Mutating an antibody against a Cohnella WYL domain

A phenylalanine on one strand of the target, a WYL domain-containing protein from Cohnella, sat among arginines and other aromatic residues at the site studied here. The binder was an antibody Fv. All structures and binding outcomes below came from computation, not from experiment.

Target sequence: MSIEKCIGRIVDIIYQDSKGIITKRQINVYRIADGKVRAFDTAKQSFRSLSISGILAIQPVGRYVG

Starting Fv: VH: QVHLQQSGAELMKPGASVKISCKATGYTIKNSAMEWVKQRPGHGLEWLGEIIAYDGSAHYNEKFKGKATFTTDTSSNTAYMQLSSLTSEDSAVYYCSRAFGFYGKNYWGQGTSVTVSS VL: DIVMTQATPSIPVTPGESVSISCRSNKSLLGSDGSNLLYWFLQRPGQSPRLLIFRASNRASGVPDRFSGSGSGTAFTLRISRVEAADVGIYFCLQIGSTYNTFGAGTKLELK

A model of the two together, with the target as the first chain:
Amino acid sequence: MSIEKCIGRIVDIIYQDSKGIITKRQINVYRIADGKVRAFDTAKQSFRSLSISGILAIQPVGRYVG
Amino acid sequence: QVHLQQSGAELMKPGASVKISCKATGYTIKNSAMEWVKQRPGHGLEWLGEIIAYDGSAHYNEKFKGKATFTTDTSSNTAYMQLSSLTSEDSAVYYCSRAFGFYGKNYWGQGTSVTVSS
Amino acid sequence: DIVMTQATPSIPVTPGESVSISCRSNKSLLGSDGSNLLYWFLQRPGQSPRLLIFRASNRASGVPDRFSGSGSGTAFTLRISRVEAADVGIYFCLQIGSTYNTFGAGTKLELK
């Protein structure tokens, strides 16, 4: 599943940052542009811009947040 | 209560640049995204783009790349938009808006009128 | 690019009537989770826009239940029951696409 098909959806991702650190994040994706995933990080309650190249795995959570 | 206060109306000459401010109260912009919208009579609303204040990551409507530049100053809780190389096509009311409503909440500034003389 | 069309530029209405405002897109707005990223705004004369409906059918905070949204894919409707004088203004639909947001041209609701 590509992240581009997750706009408007809450997904869990495995993400590697620029320092190589791997984390699991739950994000609500609202835009894919310029090599970035623009999303709301639900745990941090904050908007983030994540590199598409850093996304190692995607698991949809099964419903969207209104 | 959340409020977005924009800077006042601007009368500008062609070729100049203008910087519009959007000061937020009632929340901290660093965890938010700010959007910018242009409104001209007869042209409706045009989305210019957005900025994520946390890292300054901006995304622009292709039509306005090079025309509009977004920045934020988290210490003053203020977002900015600069318009460069002004022409009469840039005469409009410009709005800032807190990023649209995954959660059913959306807030707009009062608008800033920019008039570019011929 | 996603183009949003509001075919009716103006709708005259008498207070107490119900009205429907249409919005169409040239591409499906339906996400893989079944949601539609389609939004409705009202701009009253001299005011900034106000969010009415998010994700096609959900009323925003503080919006009366006489406003309802429906539709999916490429065709969407905002219904206003029992129109009041305060409902006059321009109604815009907005899509939040993968690249850019796009507004419809607006539908003006005005008293007869």

Binder residues carry the prefix H: (heavy chain) or L: (light chain), and target residues have none. Numbering is sequential along each chain. The phenylalanine was F47, near Y30, F40, R31 and R38. Each variant was made from, and compared with, the best design so far, called the working design.

(1) L:D33L replaced a CDR-L1 aspartate that lay against R9 and Y64. The variant ranked far lower and had no reliable pose. Leucine is similar in size but uncharged, so the loss of a negative charge near R9 may have mattered.

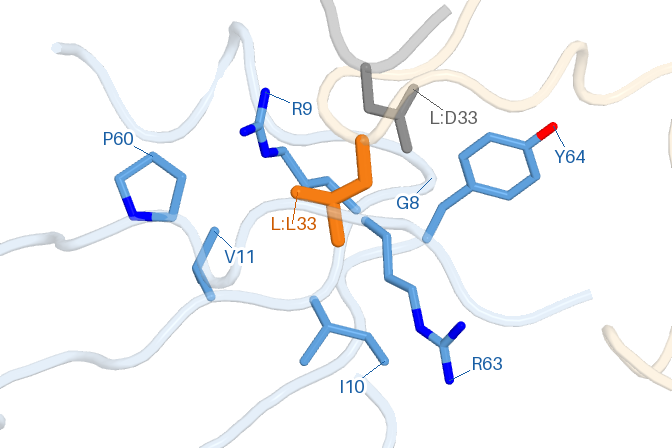
L:D33L overlaid on the earlier pose near R9 and Y64, with the old side chain gray, the new one orange and target residues blue. Each close-up shows one of several predicted models, with close polar atoms joined by dashes; the text goes by what most predictions agree on, which may be fewer bonds.

(2) H:F102G removed a CDR-H3 ring that rested on N28 and Y30. This was predicted to impair binding, and the placement of the antibody became uncertain. Glycine probably left that surface uncovered and may also have loosened the loop.

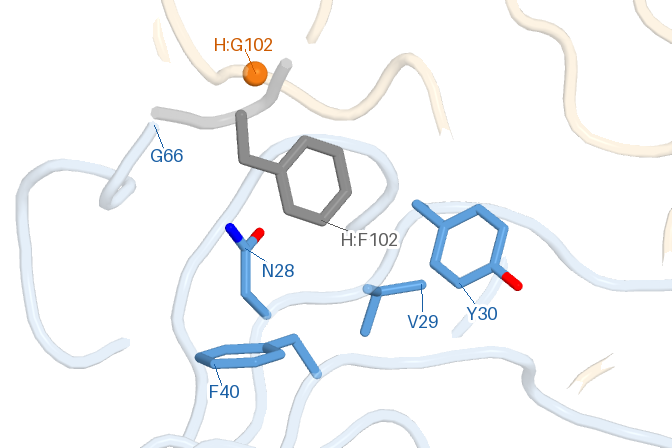
H:F102G with target residues N28, V29 and Y30.

(3) L:F54L altered a framework residue that had no consistent contact with the target. The result was a poorer predicted binder, without a dependable pose. The contacts did not explain this, though the ring may have supported nearby loops.

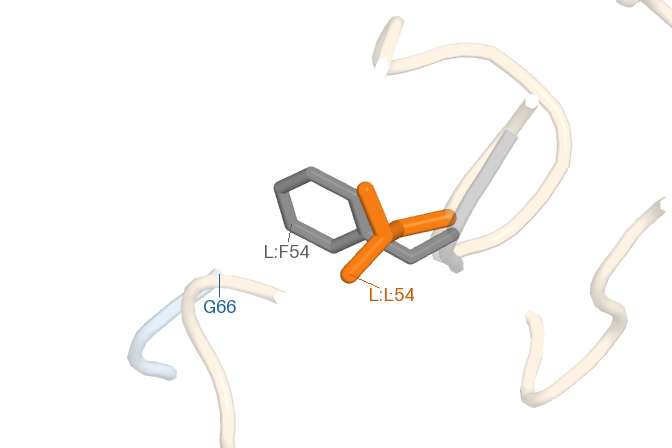
L:F54L overlaid on the earlier pose, with target residue G66.

(4) H:S32I enlarged a CDR-H1 serine that only grazed F47. It was computed to be strongly unfavorable, and no convincing complex emerged. A branched side chain may have crowded the loop and displaced its neighbors H:N31 and H:A33, both of which contacted F47.

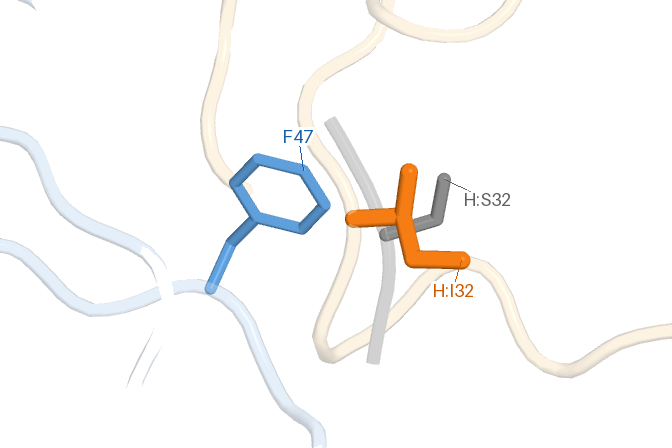
H:S32I overlaid on the earlier pose beside F47.

(5) H:H59Q changed a CDR-H2 histidine that packed against R31 and R38 and hydrogen-bonded to D34. The variant ranked lower, with its pose in doubt. Glutamine can also form hydrogen bonds, so the flat ring may have been the better shape beside these arginines.

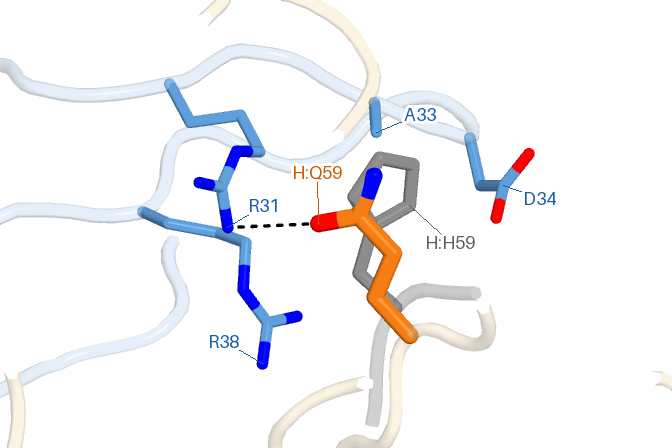
H:H59Q with R31, A33, D34 and R38.

(6) H:I52A shortened a CDR-H2 side chain nestled against R38, F47, R48 and S49. The mutation was predicted to be severely damaging, and the model could not settle on a pose. A methyl group probably left a hollow where isoleucine had bridged neighboring strands.

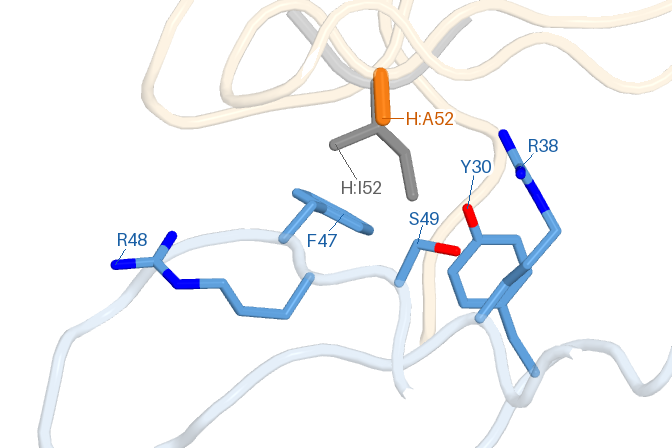
H:I52A overlaid on the earlier pose among R38, F47, R48 and S49.

(7) L:R55I replaced a CDR-L2 arginine that hydrogen-bonded to the backbone of V65 and touched G66. This gave a much poorer predicted binder with no trustworthy pose. Isoleucine lacks both the reach and the hydrogen-bond donors of arginine, which may have released the target's C-terminal end.

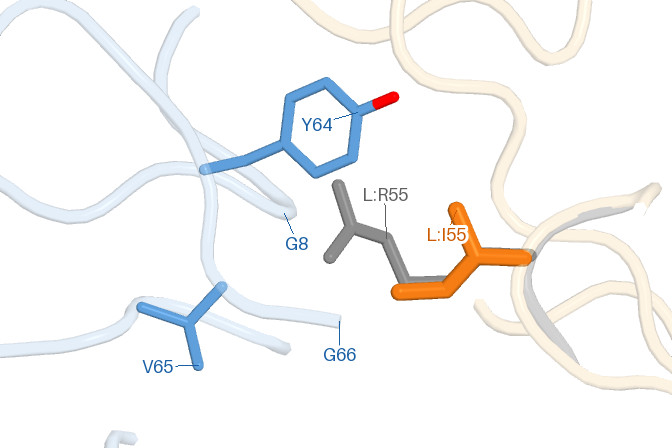
L:R55I overlaid on the earlier pose near V65 and G66.

(8) H:A99T enlarged a CDR-H3 alanine that packed against F47. It was predicted to improve binding and entered the working design. Threonine itself only brushed F47, but H:F100 now lay against that ring, while L:D33 lost contact with R9. The benefit was therefore probably indirect, through a shift in CDR-H3.

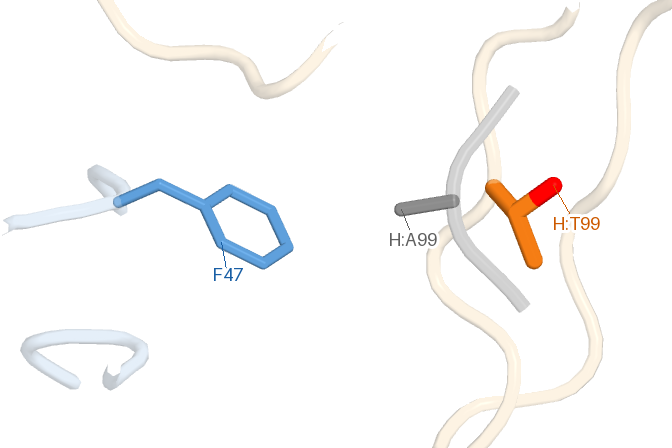
H:A99T beside F47.

(9) H:S57K replaced a CDR-H2 serine whose backbone hydrogen-bonded to R38 and whose hydroxyl bonded to R38 and S49. The change was computed to be unfavorable. Lysine kept the backbone bond but merely rested on S49. Added contacts of H:F100 with F40 and L:D33 with R9 apparently could not offset the lost side-chain bonds and a positive charge near R38.

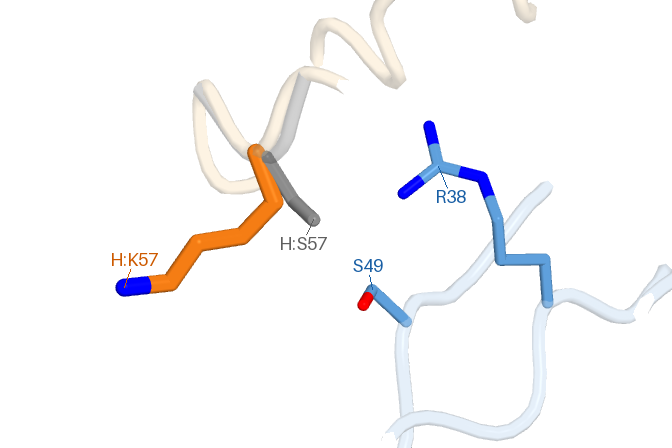
H:S57K with R38 and S49.

(10) H:N31F changed a CDR-H1 asparagine that packed against and hydrogen-bonded to S46, and made a backbone-to-backbone bond with F47. The variant ranked much lower and could not be placed with confidence. The ring could not bond to S46 as the amide had, and its bulk may have disturbed the backbone pairing.

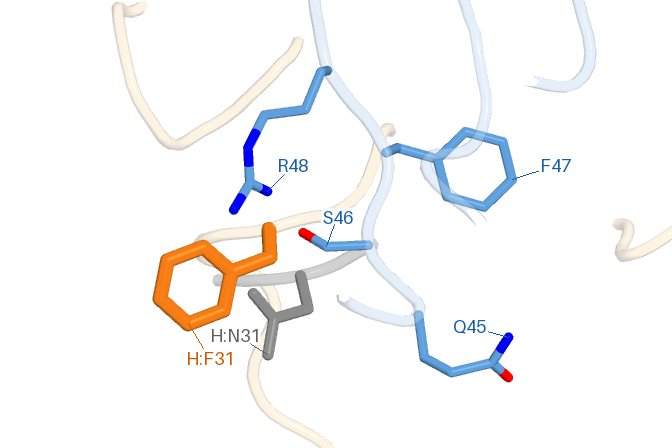
H:N31F overlaid on the earlier pose near S46 and F47.

(11) H:A33I lengthened a CDR-H1 alanine that lay against F47. Predicted to be advantageous, it joined H:A99T in the working design. Isoleucine reached Y30 as well as F47, probably filling spare room beside these rings. H:F100 lost its contact with F47, and a backbone hydrogen bond to R31 passed from L:S98 to L:G97.

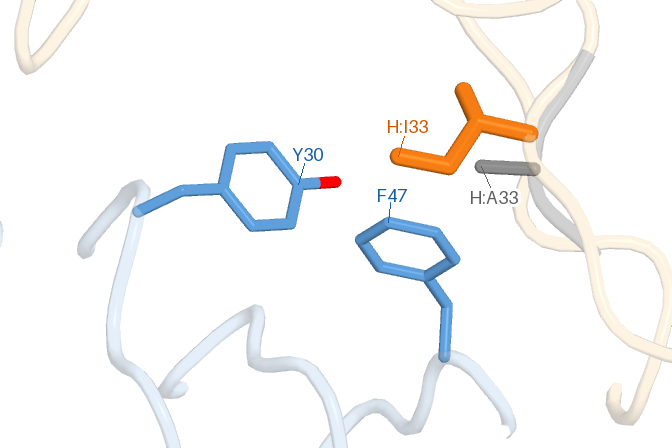
H:A33I with Y30 and F47.

(12) L:S32T added a methyl group to a CDR-L1 serine that, in the working design, only skimmed K5, I7 and R9. It was predicted to be tolerated, ranking about the same, and was not kept. Threonine hydrogen-bonded to the backbone of K5, as serine had at the start, so this peripheral bond seemed to add little.

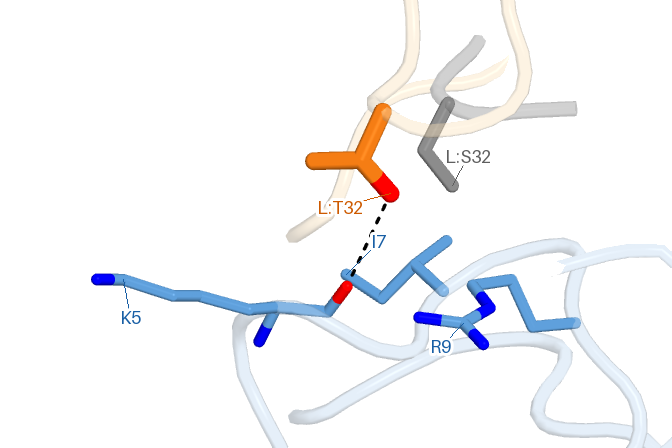
L:S32T with K5, I7 and R9.

(13) H:I52F put an aromatic ring in place of the isoleucine that still touched R38, F47, R48 and S49. This was predicted to impair binding greatly, and no credible pose was found. Together with H:I52A, it suggested that fit mattered here more than hydrophobicity alone.

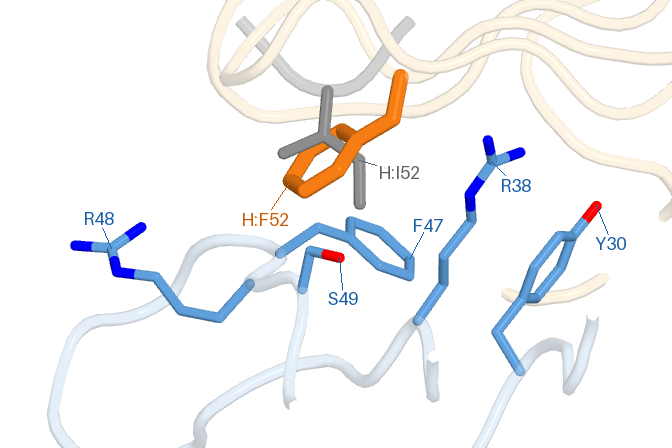
H:I52F among Y30, R38, F47, R48 and S49.

(14) H:G101P replaced a CDR-H3 glycine that made no lasting contact with the target. The variant ranked higher and became the working design. Proline packed against Y30 and F47, and H:F100 returned to F47. Its ring probably supplied nonpolar surface to the aromatic patch, and may also have stiffened the loop in a suitable shape.

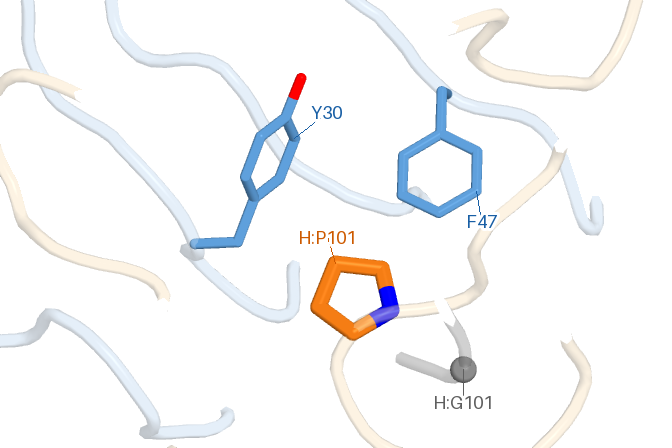
H:G101P with Y30 and F47, the earlier binder overlaid on the new pose.

(15) H:S57N exchanged the serine bonded to R38 and S49 for another small polar residue. Predicted binding was essentially unchanged, so serine stayed. Asparagine kept backbone and side-chain bonds to R38 and rested on S49, which now hydrogen-bonded to H:D55. Unlike lysine, it preserved the polar network without adding charge, which probably explained the tolerance.

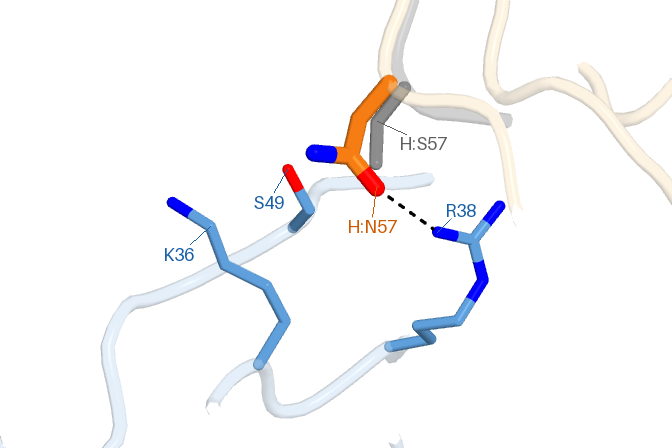
H:S57N with K36, R38 and S49.

(16) H:I52W introduced the largest aromatic side chain where isoleucine met R38, F47, R48 and S49. It was computed to be highly unfavorable and left the pose unresolved. With alanine apparently too small and both aromatics too bulky, isoleucine seemed closely matched to the space.

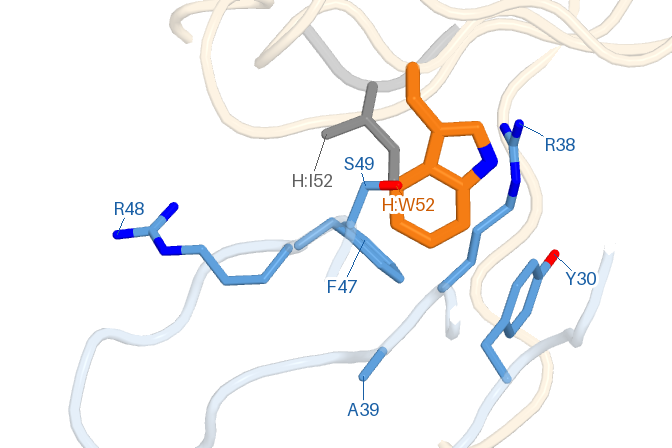
H:I52W among Y30, R38, F47, R48 and S49.

The best design overall carried H:A99T, H:A33I and H:G101P. It was a far better predicted binder than the starting Fv, and its interface was modelled with confidence.

Final Fv: VH: QVHLQQSGAELMKPGASVKISCKATGYTIKNSIMEWVKQRPGHGLEWLGEIIAYDGSAHYNEKFKGKATFTTDTSSNTAYMQLSSLTSEDSAVYYCSRTFPFYGKNYWGQGTSVTVSS VL: DIVMTQATPSIPVTPGESVSISCRSNKSLLGSDGSNLLYWFLQRPGQSPRLLIFRASNRASGVPDRFSGSGSGTAFTLRISRVEAADVGIYFCLQIGSTYNTFGAGTKLELK

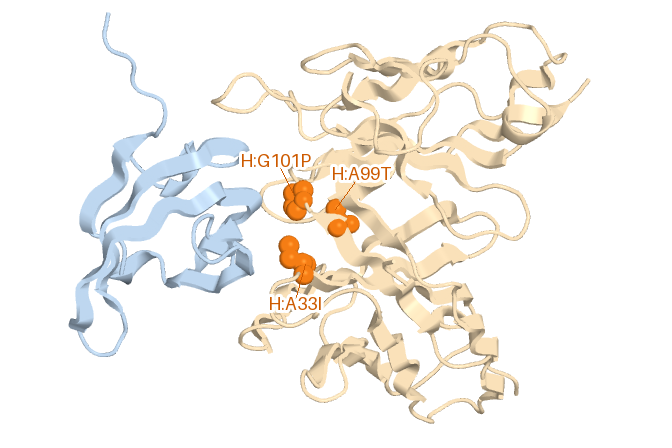
The whole final complex, with the target pale blue, the binder pale orange and the side chains that differ from the start as orange spheres.

The predictions favored close nonpolar packing on Y30 and F47, supplied by H:I33 and H:P101, with H:T99 apparently helping indirectly. Aromatic rings extended the cover, H:F100 and H:Y103 over F40 and H:F102 over N28 and Y30. Beside F47, isoleucine suited H:52 better than any replacement tried.

Around this core, the predictions favored polar partners: asparagine at H:31 for S46, histidine at H:59 for D34 and the nearby arginines, and serine or asparagine at H:57 for R38. H:E50 formed salt bridges with R31 and R38, and CDR-L3 hydrogen-bonded to R31, though neither was tested by mutation. L:D33, L:F54 and L:R55 were best left alone, even though the last two made no steady contact in the final model. The computed results argued against bulk at H:31, H:32 or H:52, trimming H:52 or H:102, a positive charge at H:57, and hydrophobic replacements for the charged light-chain residues tested.